The starting design was an 82-residue minibinder that laid its β-sheet across the helices of its target, an oligopeptidase A N-terminal domain-containing protein from Aphanomyces astaci. Nothing was measured; structures and outcomes alike were computed predictions.

Target sequence: MVNPLTRCMEDYCLPPFATFHARDIAPAVRAAISEYALDLNALEDDLCDADDLCWTSVMDRLEIIDDPLRRLSSILEHLSTVANSPELRSAQDDVQEDILAMQSRRAQSPVVFHAMQTLRASPAFDSEFTTEQQRILDRAILHATLKGAALAPHDKDRFNDIALRLDTLTKGSSGSRKYCNIQAQSAILGANSKI

Starting design: MSRRLIAEAVLERYGLPGYFRIRAENEDGEYILGLRSRKGRATVYVPADLEPEKRPSDEELRAFGEEIAAEYDLPARIRIRD

Here is the predicted structure of the unmutated complex.
Amino acid sequence: MVNPLTRCMEDYCLPPFATFHARDIAPAVRAAISEYALDLNALEDDLCDADDLCWTSVMDRLEIIDDPLRRLSSILEHLSTVANSPELRSAQDDVQEDILAMQSRRAQSPVVFHAMQTLRASPAFDSEFTTEQQRILDRAILHATLKGAALAPHDKDRFNDIALRLDTLTKGSSGSRKYCNIQAQSAILGANSKI
Amino acid sequence: MSRRLIAEAVLERYGLPGYFRIRAENEDGEYILGLRSRKGRATVYVPADLEPEKRPSDEELRAFGEEIAAEYDLPARIRIRD
């Protein structure tokens, strides 16, 4: 049996919303997160061994691996707006912590952060990158910094605990605000492609 | 391991061939692996969320990686990474 949410992630095609069930959400999110983690591990290994960092090996590759979870999160936000039900809302709440954890892991990667900084400091930044590429890279570095990429490991753990507590408190104060929180987090985490 | 699906290279369209996501299946269900071919070596990536009792042995993972490498004409020197 094919999960329509998993199919959307691979084929770009959005299924009709009438075919979605709340039970499809957690498997699709778990699959997207598992794939993201594998892709990121492989990228980090490559960046550690790379002799030549360039836009393609860093920023284009990040765009590719970031896209599936970003798209899925956008679909889930839209579903909560047009097909709002207790079952859908509960299923989204069940996976929110896992989404936040994966987004933090990606945003706080010291290997990715260092690679972006190396690219920013390279001669290619001024001589080869377009104005849009320069803006994208600067925003990506800023976003990683604001998400704690430069913090020591102990401070990263504390940052993540605070971020999770804030998300939980916001969700508890208003059910409808879950949509807004997902959008705010996606906008922050999506600096390298959502702008 | 009786059956698997081979996903297309994730980054091939950007000039970075040699990375695959692989859907594998055993008696306990499905799981996904990554395989990255680079610098004459193939690395098999194992999901961190895979339960230890469901994780194939290193020998099984290496044989699987060699099978995939042969199918796609990739280097057969296999490294396992959790």

The target offered an acidic stripe of E35, D39, D45, D46 and D49, with nonpolar L38 and A42 in its midst. The binder met the acids with R21, R36, R38 and R81, and the nonpolar patch with Y19, I32, Y45 and P47. To one side, its L11, Y14 and L16 gathered around target R61 and I64. Each mutant was made from, and compared with, the best design so far, called the reference. Residues below are the binder's unless assigned to the target.

The first mutant combined Y14P, R36Y and R38F. Y14 had rested on target D60 and I64, and both arginines had formed salt bridges with target D46. Predicted binding was far weaker, and the binder could not be placed reliably. Removing both positive partners of one acid may have been costly.

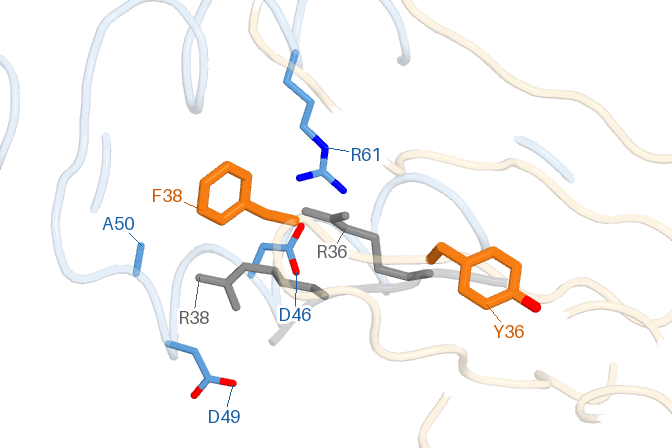
R38F and R36Y overlaid on the reference pose near target D46, D49 and R61, with old side chains gray, new ones orange and target residues blue. Dashes in these pictures mark polar contacts in a single prediction; the text follows the consensus of the predictions, so the two can differ.

Next came Y14A, K39R and D73G. Y14 had lain against target D60 and I64, K39 had hydrogen-bonded to the backbone of target D49, and D73 had no lasting contact. The mutant ranked far lower. With no dependable model of the complex, the loss of tyrosine's broad surface was only a possible cause.

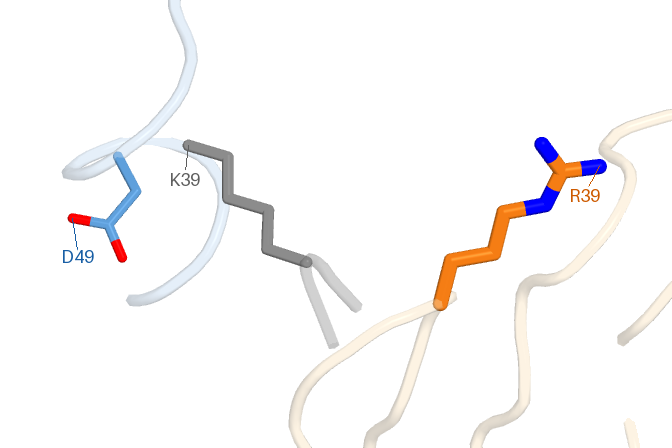
K39R overlaid on the reference pose beside target D49.

R21K, V46D and R81K altered the sheet, where R21 had paired with target E35 and D39, V46 had grazed target L38, and R81 had paired with target D45. This set came out far behind in the prediction, its placement uncertain. Lysine keeps arginine's charge but has less reach, and aspartate suits strands poorly, so either change could have mattered.

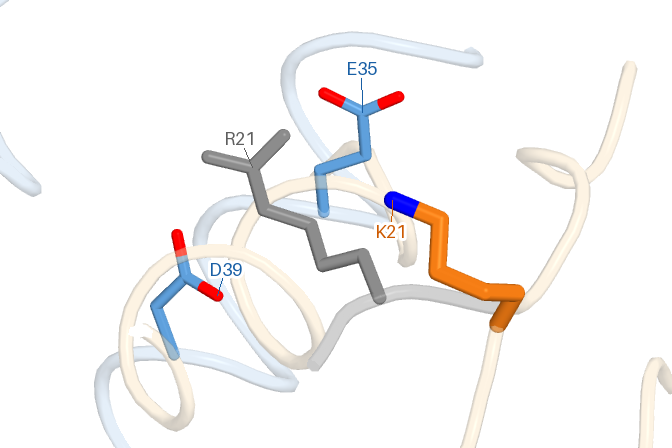
R21K overlaid on the reference pose near target E35 and D39.

G34Y, Y45M and R81H were tried together. G34 had skimmed target L38, Y45 had covered target N41, A42 and D45, and both Y45 and R81 had bonded to that aspartate. The replacements were expected to reduce affinity greatly. No convincing complex emerged, perhaps because methionine lacks tyrosine's hydroxyl and histidine is mostly uncharged.

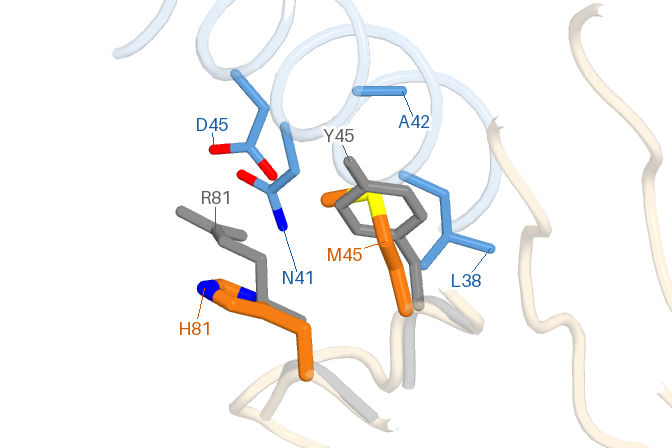
Y45M and R81H overlaid on the reference pose near target L38, N41, A42 and D45.

Another mutant carried L11I, Y14F and Y45H. L11 had touched target R61 and I64, Y14 target D60 and I64, and Y45 target N41, A42 and D45. It was predicted to bind far more weakly, in no well-defined orientation. Even related side chains differ in shape, and the shorter histidine might have missed tyrosine's hydrogen bond.

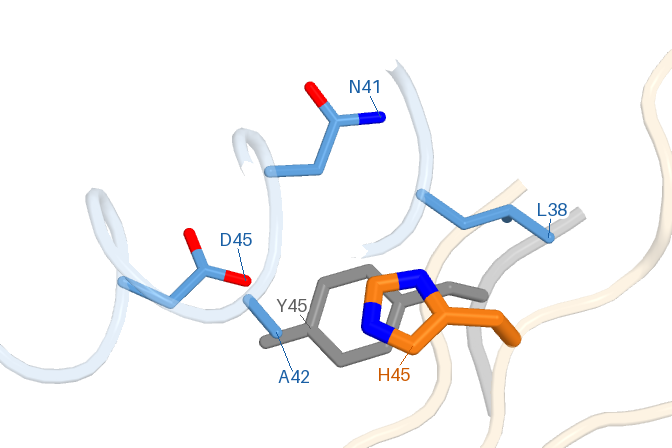
Y45H with target L38, N41, A42 and D45.

L16E, R36E and P47R replaced residues that had contacted target R61, D46 and L38, respectively. The result ranked far lower and gave no trustworthy contacts. Glutamate at position 36 would face an acid, making repulsion a plausible contributor.

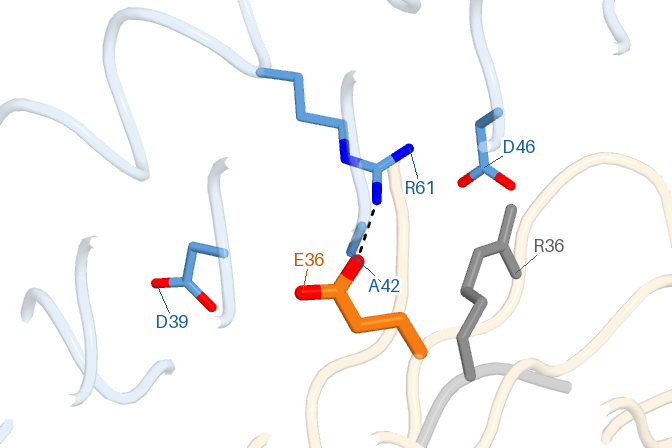
R36E with target D39, A42, D46 and R61.

In G34Q, V46L and R81K, the first two positions had lain at the fringe of target L38, while R81 had bridged to target D45. Predicted binding was much weaker. The binding geometry was unresolved, leaving the cause open, although a polar glutamine could have been awkward against leucine.

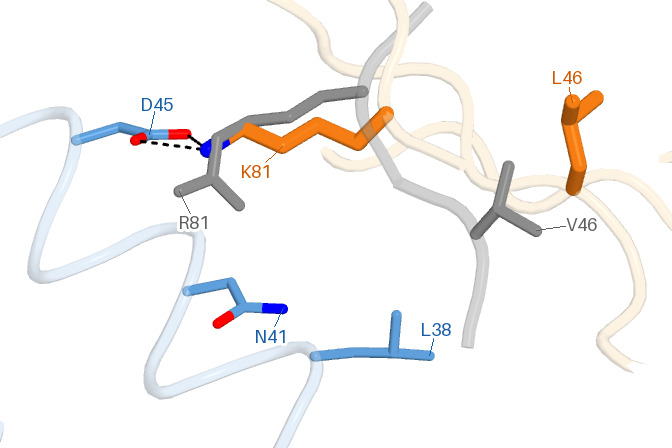
R81K and V46L with target L38, N41 and D45.

Y14N, Y19M and R36I followed. Y14 had leaned on target D60 and I64, Y19 had hydrogen-bonded to target D39, and R36 had paired with target D46. The prediction put this mutant far behind and could not settle its position. Nonpolar side chains at 19 and 36 may have left those acids without partners.

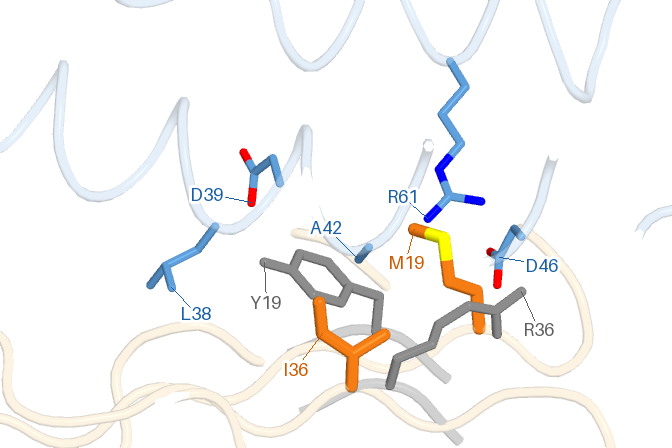
Y19M and R36I overlaid on the reference pose near target D39, A42, D46 and R61.

Y14W, G34Y and P47F introduced aromatic side chains. Y14 had met target D60 and I64, while P47 and, marginally, G34 had met target L38. A large drop in affinity was expected. No reliable arrangement was found, and two new rings around the same leucine might have crowded the interface.

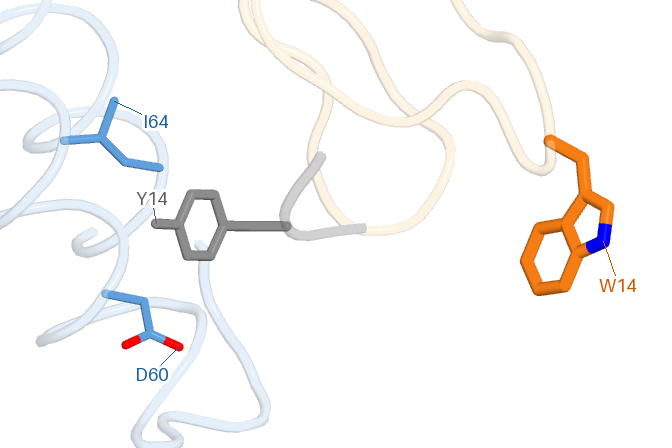
Y14W overlaid on the reference pose near target D60 and I64.

Y14P and R38F then returned, accompanied by F64L. Y14 had sat on target D60 and I64, R38 had paired with target D46, and F64, in a binder helix, had no persistent target contact. This mutant was predicted to bind far more tightly and became the reference, carrying all three replacements forward.

The binder shifted on the target. F38 lay against target D49, P14 only brushed target I64, and L64 still made no lasting contact. R13 gained a salt bridge to target D39, while R36 settled against target A42 and D45 and moved clear of the like charge on target R61. The first mutant had shared Y14P and R38F, so keeping R36, adding F64L or both presumably made the difference.

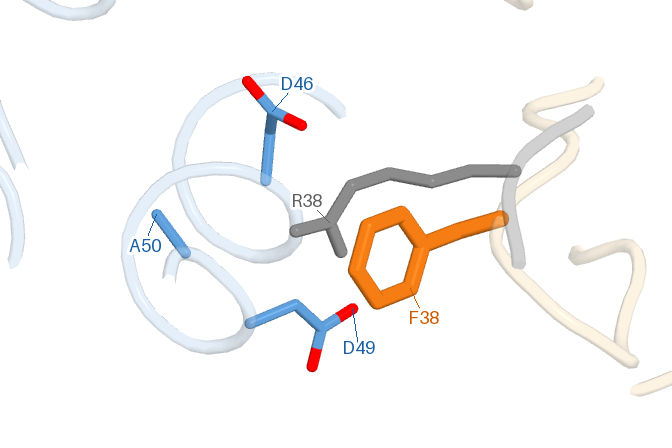
R38F with target D46, D49 and A50.

Onto this reference went Y19Q, G34V and R77D. Y19 had touched target A42 and hydrogen-bonded to target D39, G34 had scarcely reached target L38, and R77 had no regular target partner. Predicted binding was stronger, and the mutant became the reference with all three retained.

Q19 hydrogen-bonded to both target D39 and R61, as an amide can by donating and accepting at once. V34 rested on target L38, and D77 stayed out of steady contact. Elsewhere, R13 gained a salt bridge to target E35 and I32 reached target A31. In exchange, R36 lost contacts with target D45 and D49 and neared target R61 again, and R79 lost its bridge to target D45. The amide's links and valine's nonpolar contact probably helped, but neither was tested alone.

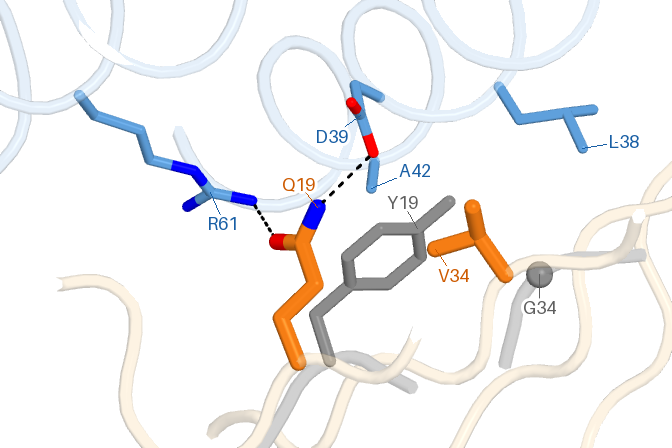
Y19Q and G34V with target L38, D39, A42 and R61.

R13K, P14F and R36I came next. R13 had bridged target E35 and D39 and bonded to the backbone of target I64, which P14 had grazed; R36 had contacted target A42 and D46. The mutant ranked far lower. It docked differently, with K13 pairing with target D67, I36 against target L38 and A42, and F14 lacking a stable contact. The arginines may have helped fix the earlier orientation.

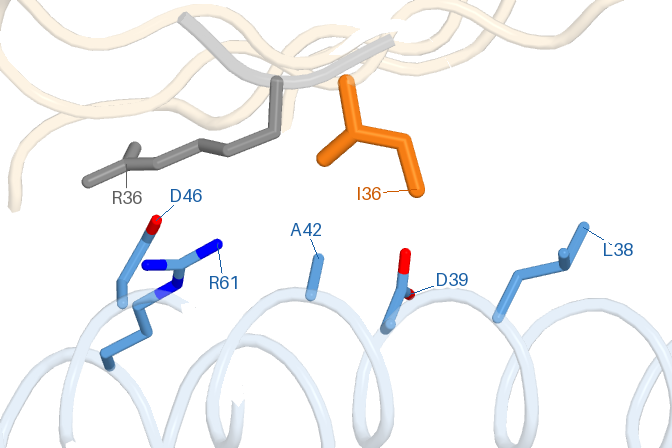
R36I with target L38, D39, A42, D46 and R61.

V34M, F38L and P47Q changed two residues that had pressed on target L38, along with the ring that had covered target D46 and D49. They were expected to reduce affinity sharply. The complex was too uncertain to interpret, though flexible chains may have fitted the leucine less well than compact valine and proline.

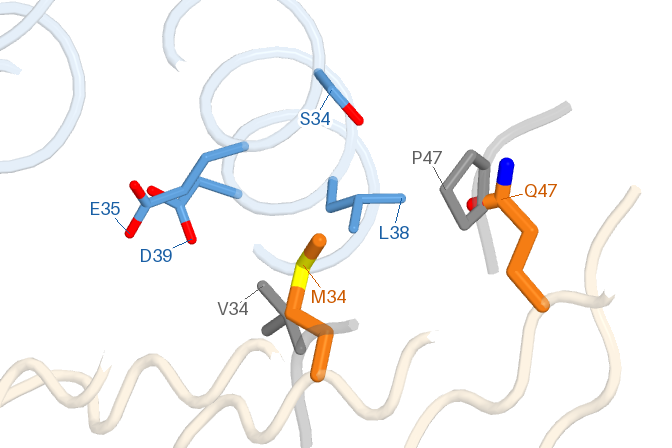
P47Q and V34M overlaid on the reference pose near target S34, E35, L38 and D39.

Q19M and V34A were combined with D82L. Q19 had linked target D39 and R61, V34 had touched target L38, and D82 had skirted target N41. The mutant came out behind in the prediction. M19 lay against target D39 and A42 without hydrogen bonds, A34 and L82 kept their predecessors' partners, and Y45 lost contact with target L38. The missing amide or thinner packing around the leucine could have explained the decline.

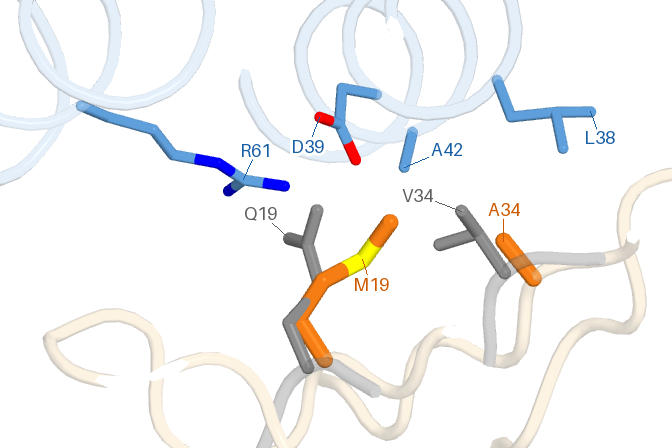
Q19M and V34A with target L38, D39, A42 and R61.

I32K, F38V and V46I all fell in the sheet. I32 had contacted target A31 and E35, F38 target D46 and D49, and V46 only the edge of target L38. Far weaker binding was predicted, without a credible placement. Losing isoleucine's packing or phenylalanine's reach might have been responsible.

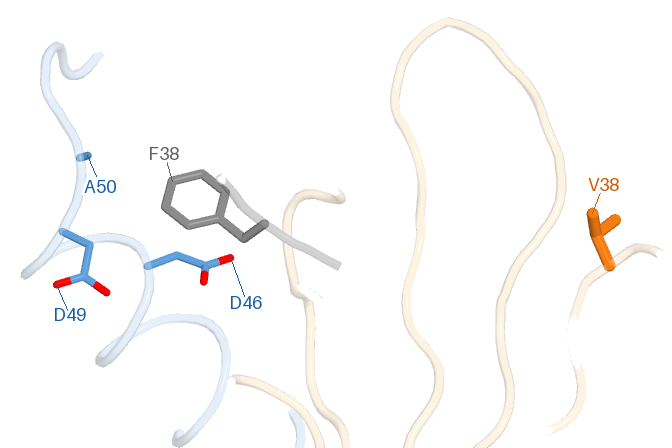
F38V overlaid on the reference pose near target D46, D49 and A50.

P14S, K39A and R81L formed another mutant. P14 had brushed target I64, K39 had held the backbone of target D49 and paired with target D51, and R81 had paired with target D45. It ranked far lower, and where it sat was unclear. Removing two positive charges probably worsened the match to the acidic surface.

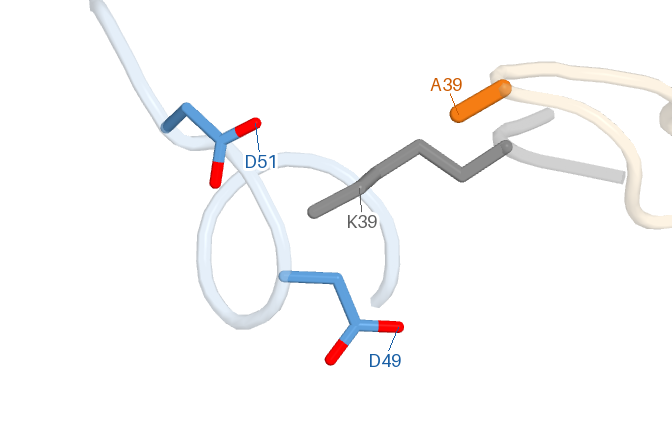
K39A overlaid on the reference pose near target D49 and D51.

L16F, Q19Y and V34R were also tested. L16 had rested on target R61 and I64, Q19 had bonded to target D39 and R61, and V34 had met target L38. Predicted binding was about the same, and the reference stayed. F16 touched target R61, Y19 bonded to target D39 and contacted target A42, and R34 lay along target L38 while bridging target E35 and D39. R81 added packing on target N41 and D45, but R13 lost its bridge to target E35, R21 its packing there, and I32 its contact with target A31. Gains and losses seemingly cancelled.

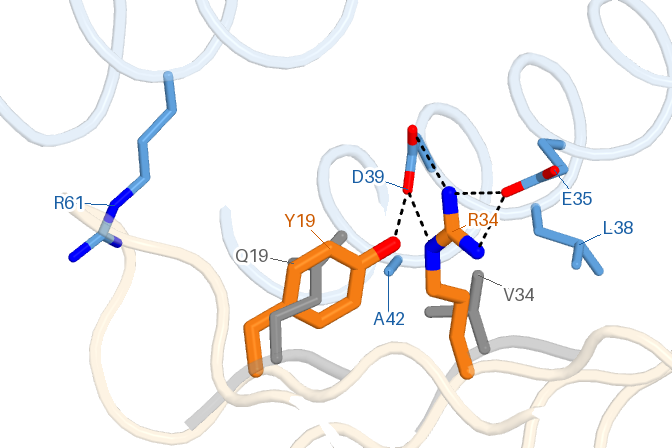
Q19Y and V34R with target E35, L38, D39, A42 and R61.

The best design overall thus carried Y14P, Y19Q, G34V, R38F, F64L and R77D. It was predicted to bind far more tightly than the start, through a confidently modelled interface.

Final design: MSRRLIAEAVLERPGLPGQFRIRAENEDGEYILVLRSFKGRATVYVPADLEPEKRPSDEELRALGEEIAAEYDLPADIRIRD

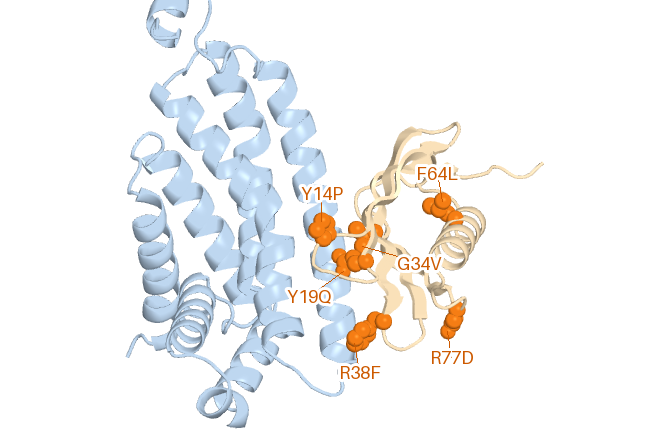
The final complex, with the target pale blue, the binder pale orange and side chains that differ from the start as orange spheres.

Against this target, the predictions favored nonpolar packing around target L38, surrounded by positive charges for the acids. V34, Y45 and P47 covered that leucine, with I32 nearby and L16 on target R61 and I64. R13 and R21 engaged target E35, R81 and the Y45 hydroxyl target D45, R36 target D46, and K39 target D51. The highest-ranking designs also shared phenylalanine at 38, proline at 14, leucine at 64, and a hydrogen-bonding partner for target D39 at 19, either glutamine or tyrosine. Position 34 accommodated valine or, alongside other changes, an arginine that reached the acids, so size alone did not appear to decide its fit.

The predictions argued against stripping away the charges at 13, 36, 39 or 81, swapping interface arginines for lysine, putting methionine at 19, or disturbing Y45 and P47. Because every mutant changed three residues, these preferences remained inferences from combinations.